# Mutating a nanobody against a helical face of P53 and DNA damage-regulated protein 1

A helical surface that mixes charged and nonpolar side chains poses two problems for a binder: it must cover the hydrocarbon closely, and it must compensate any charge it shields from water. The target here, P53 and DNA damage-regulated protein 1 from Plakobranchidae, presents such a surface to a nanobody. All structures and changes in binding described below come from computation, not experiment.

Target sequence: MENHQKISSILYEVKLKESQIRSVKNDISRLKDEVENLKLEEMWCYDPTGKRIVPTAEEQAAEISQNLAEYPHLVEDTVKALLQKKLDLQNDLDELRQKSSEIDPFS

Starting nanobody: QVQLQESGGGLVQAGGSLRLSCAASGSSSTIFLMGWYRQAPGKQREFVAISLPSSEAYAGSVKGRFTISRDNAKNTVYLQMNSLEPEDTAVYYCNVKHDRRPYWGQGTQVTVSA

Structure prediction before any mutation:
């Protein structure tokens, strides 16, 4: 009676897992880009001779340098945890696909 | 300009539960990265949990026991800590990333007695 409904339910769950995996991938990419942008922002504080480009920006440059000392470590921790979540989601997805492949849609 | 207000720490016996809260003020937009770190006496500060708008992740030592959640309308993050162990004793720090800057709370003490 209900094999096509079981398959449809599993396919819905597959879509949810795929969406969650995309969100995790996007979050990882965004975090890595933010670290790169912070490095670029620090470079903008100095001319090629190492002198500050804007004297009144000393507090901004010091804040950016302090963030560079700290923020990449926070991102590394977060990315490691997100990669594990992605692995868990992929394992869930593989199990759902296996269940779907074992169901005869014409029973 | 983001200011953090932590609450919910205290003394609890092993096996007990606590819920930490951290409210962020001074931002007109949803904060992307909100989370918790902790530091035990004589140890380095370590990652506990992180919340993004649609994702969350945990350190292995707390996975399955701690749950992070957020209320985006209040820019508030929560940490539900269950099955607490003496090794969870630490100062817990709220951490928020906004405008590519990290912000830290003052910390709240969690003490788990045997």
């Amino acid at each position: 009676m209900e094999n096509h409904q079981k398959i449809s339910s599993i396919l819905y769950e597959v879509k949810l897992k795929e969406s969650q995996i995309r969100s995790v991938k996007n979050d990882i990419s965004r975090l890595k880009d933010e670290v790169e942008n912070l490095k670029l922002e620090e470079m903008w504080c100095y001319d090629p001779t190492g002198k500050r480009i804007v004297p009144t920006a000393e507090e901004q440059a010091a804040e950016i340098s302090q963030n560079l000392a700290e923020y990449p470590h926070l991102v590394e921790d977060t990315v490691k945890a997100l990669l594990q979540k992605k692995l868990d989601l992929q394992n869930d997805l593989d199990e759902l696909r296996q269940k779907s492949s074992e169901i005869d849609p014409f029973s | 300009q983001v200011q953090l207000q932590e609450s919910g720490g205290g003394l609890v016996q092993a096996g007990g539960s606590l819920r930490l809260s951290c409210a962020a003020s001074g931002s007109s937009s949803t904060i992307f990265l909100m989370g918790w770190y902790r530091q035990a006496p004589g140890k380095q500060r370590e990652f506990v949990a992180i919340s993004l708008p649609s994702s969350e992740a945990y350190a292995g030592s707390v996975k399955g026991r701690f749950t992070i959640s957020r209320d985006n309308a209040k820019n508030t993050v929560y940490l539900q800590m269950n099955s607490l162990e003496p090794e969870d004793t630490a100062v817990y720090y709220c951490n928020v990333k906004h405008d590519r800057r990290p912000y830290w709370g003052q910390g709240t003490q969690v003490t788990v007695s045997a």

Residues are numbered sequentially along each chain, without an antibody numbering scheme. Initially, the nanobody's CDR1 lies against target Arg30 and Leu31, CDR2 reaches Asp27 and the stretch from Thr78 to Lys85, and CDR3 meets Glu34 to Glu41 and Glu63 to Tyr71. The framework also touches the target. Each variant is built on and compared with the reference, the best design so far.

## L52R

L52R, in CDR2, is predicted to be harmful. Leu52 rests against target Asp27 and Leu82, whereas the arginine variant cannot be placed reliably. Arginine might pair with the aspartate, but its length and charge probably suit the neighbouring leucine poorly.

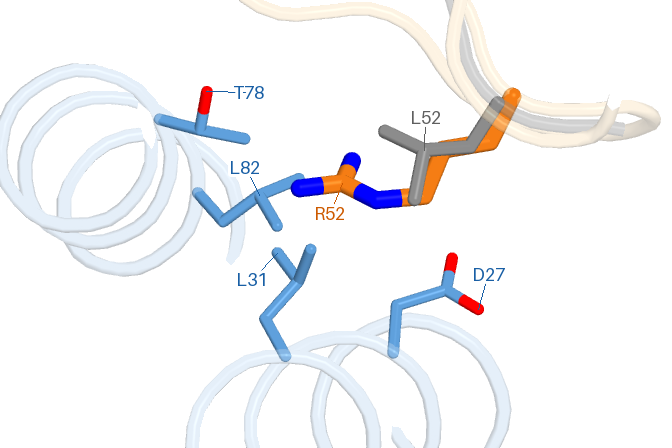
L52R laid onto the earlier pose near target Asp27 and Leu82, with the old side chain gray, the new one orange and target residues blue. Dashes in these pictures mark polar contacts in a single prediction; only those that persist from model to model count as bonds in the text.

## I50Y

With I50Y the modelled interaction gets weaker. Ile50 of CDR2 contacts target Thr78, and the tyrosine variant has no dependable pose. A rigid aromatic ring may be too large for this space.

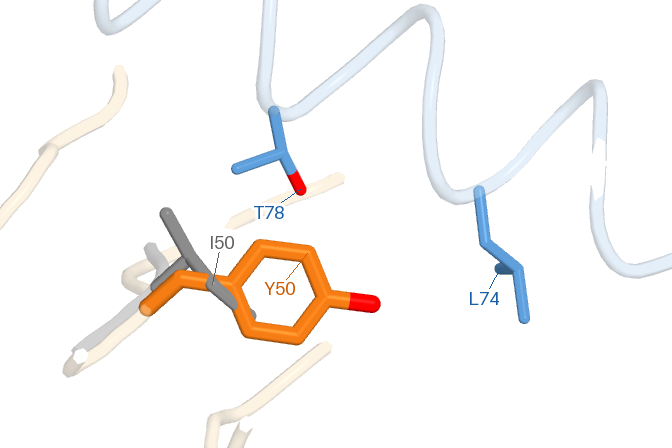
I50Y beside target Leu74 and Thr78.

## S55R

S55R underperforms in silico. Ser55 of CDR2 makes a hydrogen bond to target Asp27, and with arginine the complex becomes uncertain. A long cation may fit badly so near target Lys85.

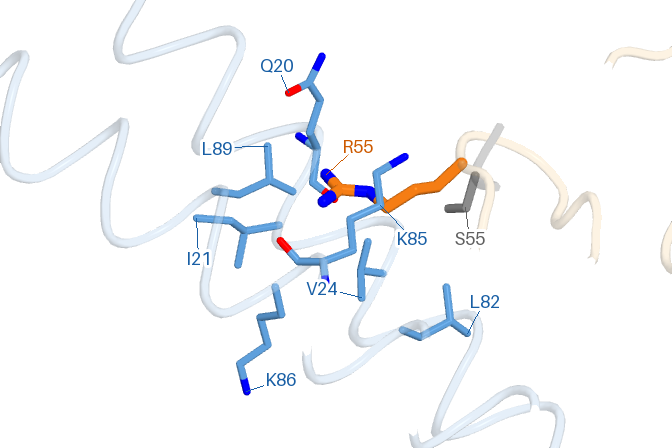
S55R laid onto the earlier pose, near target Val24, Leu82 and Lys85.

## I50V and S55R

Combining I50V with S55R also ranks lower. Valine shortens the side chain facing target Thr78, arginine again replaces the partner of target Asp27, and no clear pose emerges. Since S55R is unfavorable alone, valine's own effect remains unknown.

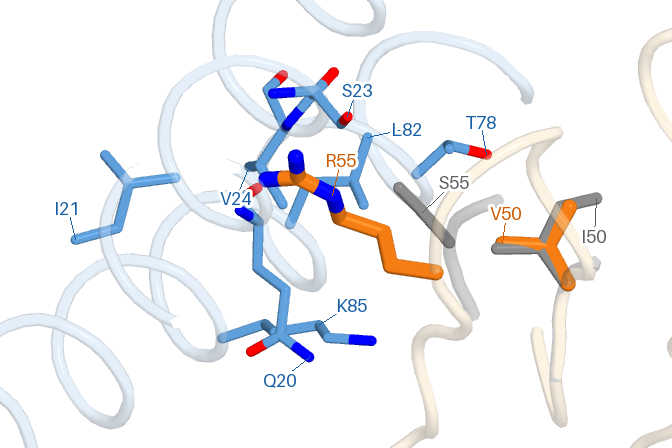
I50V and S55R laid onto the earlier pose, near target Val24, Thr78 and Lys85.

## E56S

E56S is predicted to be harmless but brings no gain, so the reference stays. Glu56 of CDR2 holds target Lys85 through a salt bridge and a backbone hydrogen bond. Serine cannot form the salt bridge, which may therefore be dispensable, although the variant's pose is too uncertain to confirm this.

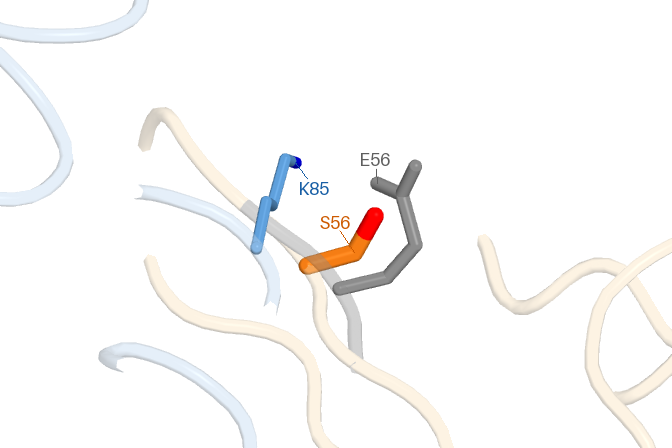
E56S beside target Lys85.

## L52Y and S55E

Predicted affinity decreases with L52Y and S55E together. The original residues both touch target Asp27, with Leu52 also reaching Leu82; the variant's placement is unresolved. Tyrosine's bulk or repulsion between glutamate and Asp27 could be responsible.

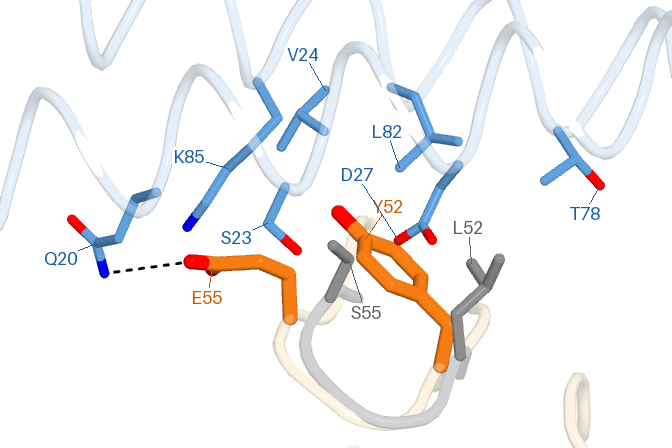
L52Y and S55E near target Asp27, Leu82 and Lys85.

## F32R

F32R, in CDR1, ranks higher and becomes the reference. Phe32 lay against target Arg30, and arginine now puts a like charge beside it, which does not explain the improvement. New contacts appear elsewhere, from binder Tyr37 to target Asp77 and binder Pro102 to target Leu74, so the nanobody may settle slightly differently.

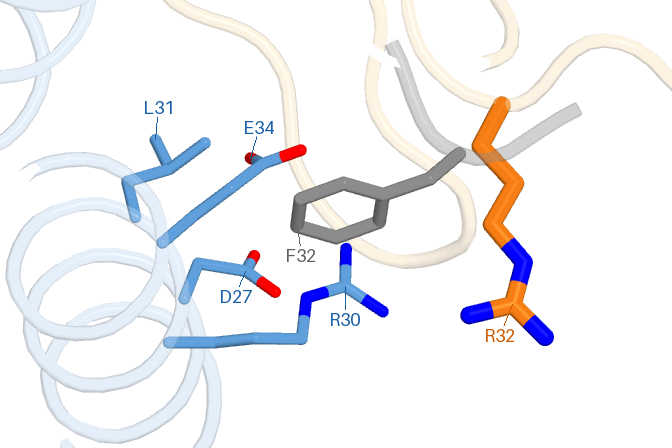
F32R among target Asp27, Arg30, Leu31 and Glu34.

## A57I

On this new reference, A57I makes the modelled interaction much weaker. Ala57 of CDR2 sits against target Ala81 and Leu82, and no reliable pose is found with isoleucine. The backbones probably approach too closely for a branched side chain.

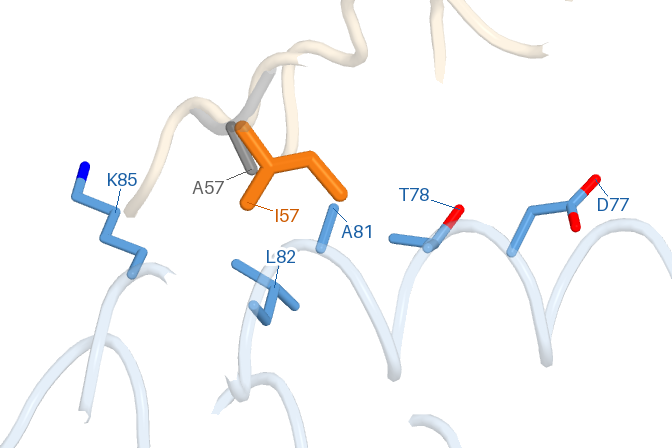
A57I laid onto the earlier pose, near target Ala81 and Leu82.

## A57Y

A57Y likewise ranks far lower. Tyrosine replaces the methyl group facing target Ala81 and Leu82, and the complex is again poorly defined. Size, shared by both substitutions, is the likeliest cause.

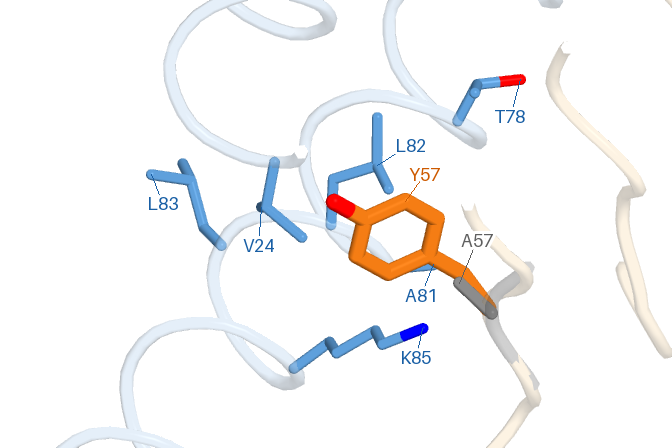
A57Y laid onto the earlier pose, near target Ala81, Leu82 and Lys85.

## K97L

Predicted affinity increases with K97L, in CDR3, and the mutation is carried forward. Lys97 formed a salt bridge with target Glu34 in the starting design, but in the reference it only contacts Tyr71. Leucine touches both Tyr71 and Leu74, while binder Pro102 gains target Glu70. Replacing an unpaired charge with hydrocarbon plausibly suits this nonpolar patch.

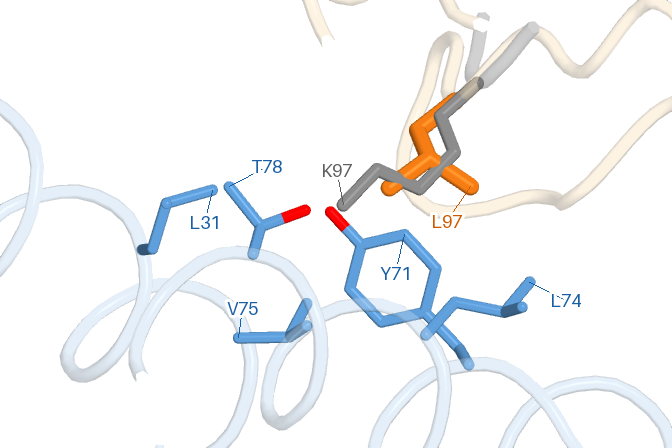
K97L beside target Leu31, Tyr71 and Leu74.

## S54D

S54D leaves the ranking essentially unchanged and is not retained. Ser54 of CDR2 only grazes target Ser23 and Asp27. Aspartate forms a salt bridge with target Arg30 but also approaches the negative Asp27, and the two effects may cancel.

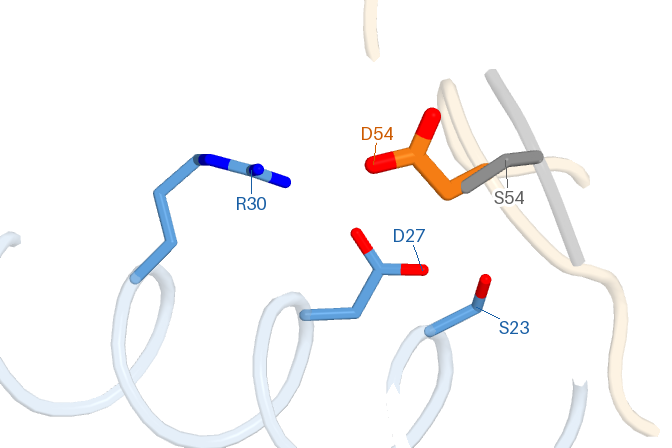
S54D near target Ser23, Asp27 and Arg30.

## R32K and P102N

Together, R32K and P102N are predicted to be very harmful. Lys32 has no persistent target contact. In CDR3, Asn102 still touches target Leu74 and replaces proline's packing against Glu70 with a hydrogen bond. Binder Arg101 loses target Asn67 and binder Trp104 its packing against Glu70, although CDR2 gains contacts. Losing proline's rigidity may loosen CDR3, but neither mutation is tested alone.

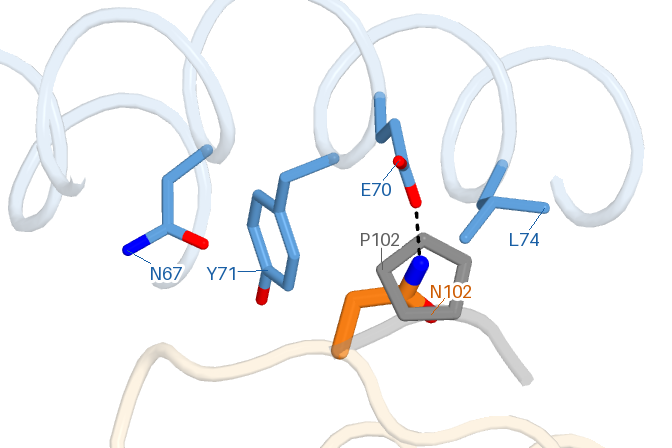
P102N near target Asn67, Glu70, Tyr71 and Leu74.

## A57F

A57F underperforms severely in silico. Alanine's contact with target Ala81 gives way to an undetermined pose. Phenylalanine lacks tyrosine's hydroxyl yet also ranks far lower, which again points to bulk.

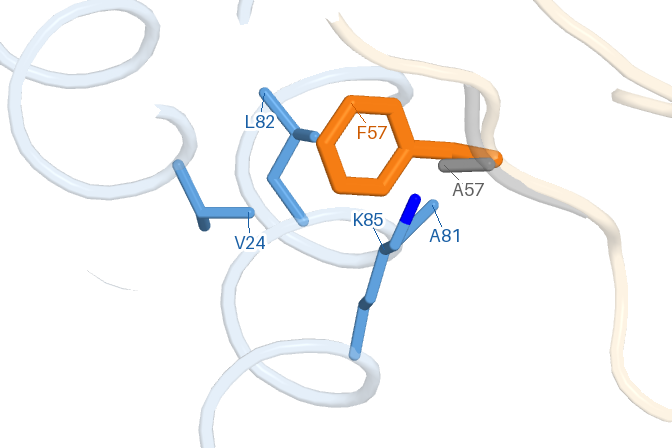
A57F laid onto the earlier pose, near target Ala81 and Leu82.

## L52M and S55G

L52M with S55G is predicted to be neutral, and the reference stands. Met52 keeps target Leu82 but not Asp27. Gly55 gives up serine's hydrogen bond to Asp27, and binder Ser54 forms one instead while also touching target Ser23. This may offset the other losses: the salt bridge from binder Glu56 to target Lys85, and binder Arg101's packing against target Glu63.

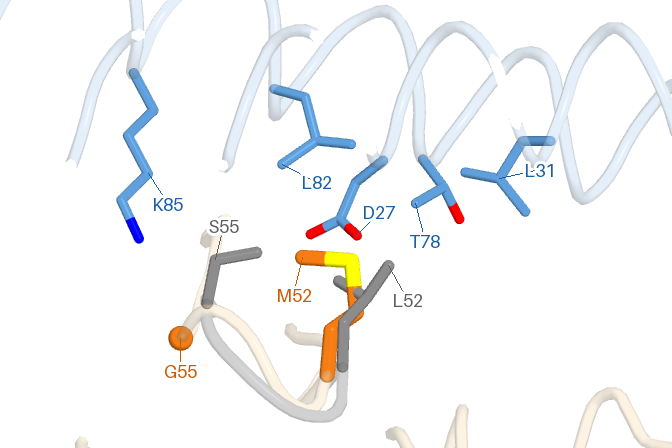
L52M and S55G near target Asp27, Leu82 and Lys85.

## L97I

L97I ranks about level with the reference, which keeps its leucine. Both isomers contact target Tyr71 and Leu74, suggesting that aliphatic character matters more here than the position of the branch.

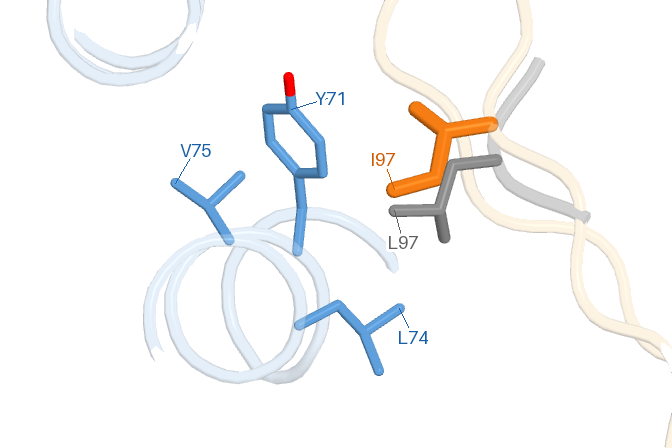
L97I beside target Tyr71, Leu74 and Val75.

## S55G and R100L

S55G with R100L outperforms the reference in silico and replaces it. In CDR3, Arg100's salt bridge to target Glu41 is exchanged for leucine packing against Glu34 and Asn37, plus a backbone hydrogen bond to Asn67. Gly55 abandons target Asp27 and merely brushes Lys85. Nearby, binder Pro53 gains target Asp27 and binder Ser54 gains Ser23 and Val24, while binder Glu56 loses its salt bridge. Glycine may let CDR2 settle closer, but the credit cannot be divided between the mutations.

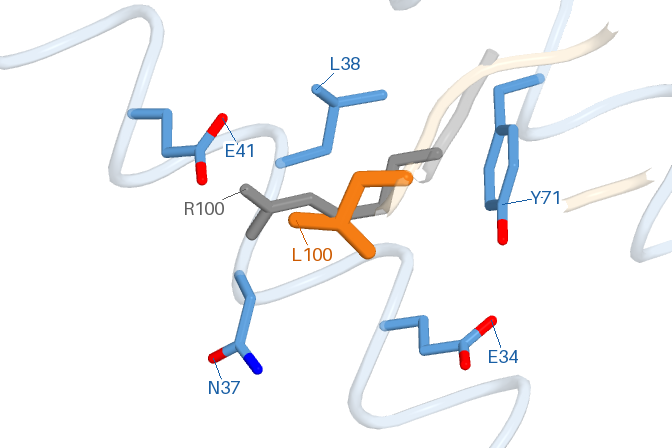
R100L among target Glu34, Asn37, Leu38 and Glu41.

## Y58P

Y58P has little effect on predicted affinity and is not adopted. Tyrosine and proline at this CDR2 position both make only marginal contact with target Ala81, which may explain the tolerance. Binder Ala57 loses its contact with Ala81 without evident cost.

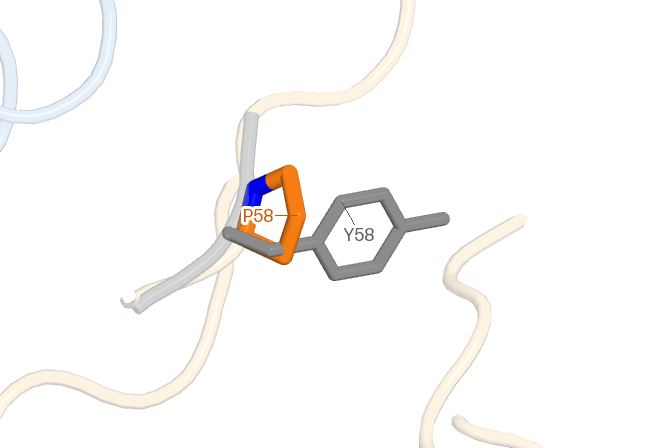
Y58P, with no target residue close enough to be drawn.

## S54Y

The modelled interaction gets weaker with S54Y. In the reference, Ser54 touches target Ser23, Val24 and Asp27, with backbone hydrogen bonds to Asp27 and Lys85 and a side-chain bond to Asp27. Tyrosine adds packing against target Gln20, Leu82 and Lys85 and keeps one bond to Asp27, but loses both backbone bonds. CDR1 gains contacts, including a salt bridge from Arg32 to target Asp27, yet binder Ile50 loses target Thr78, and binder Leu52 and Pro53 lose Asp27. The ring seems to enlarge its own footprint by displacing the loop.

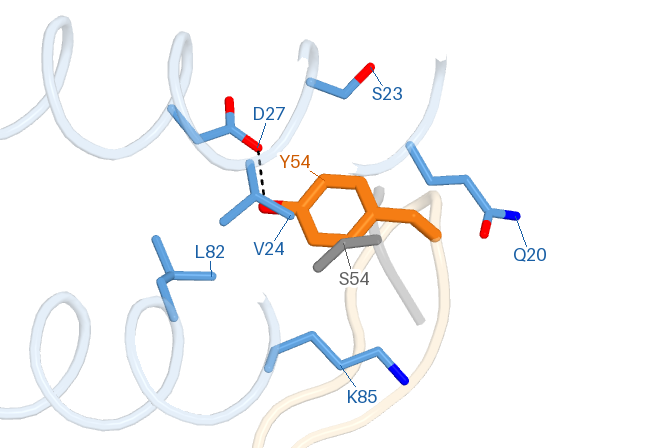
S54Y, with the old binder laid onto the new pose, near target Ser23, Val24, Asp27 and Lys85.

## The resulting design

The best design carries F32R, S55G, K97L and R100L. It ranks far higher than the starting nanobody, and its interface is predicted with confidence.

Final nanobody: QVQLQESGGGLVQAGGSLRLSCAASGSSSTIRLMGWYRQAPGKQREFVAISLPSGEAYAGSVKGRFTISRDNAKNTVYLQMNSLEPEDTAVYYCNVLHDLRPYWGQGTQVTVSA

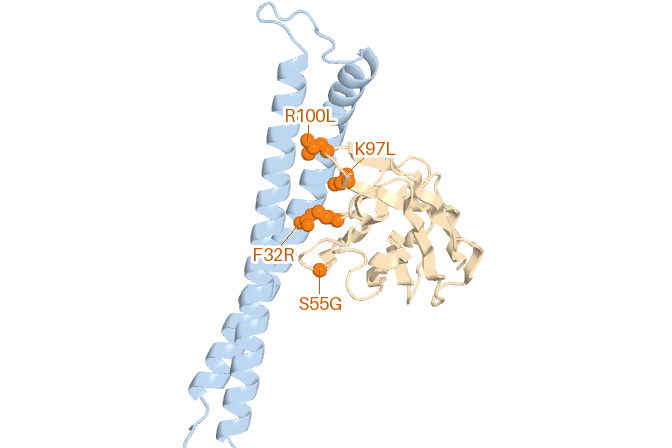
The whole final complex, with the target pale blue, the binder pale orange and side chains that differ from the start as orange spheres.

## What the predictions favor at this site

The predictions favor nonpolar cover for target Tyr71 and Leu74, with leucine or isoleucine at binder position 97. Binder Pro102, Tyr37 and Trp104 also surround Leu74. The framework, never mutated here, supplies polar links from Tyr37 to target Asp77, Arg45 and Trp104 to target Glu70, and Lys63 to target Asp88.

Along target Thr78, Ala81 and Leu82, close fit appears decisive. The models prefer alanine at binder position 57, isoleucine at 50 and leucine at 52, where methionine is tolerated alongside Gly55. Near target Asp27 they favor a compact loop with Ser54 and, in combination with Leu100, Gly55. Arginine is preferred to phenylalanine at binder position 32, for reasons that remain unclear.

The changes to avoid are bulky residues at binder position 57 above all, tyrosine at 50 or 54, arginine at 52 or 55, and the pairs R32K with P102N and L52Y with S55E. Despite the target's many charges, an added salt bridge or a longer set of contacts does not reliably raise predicted affinity.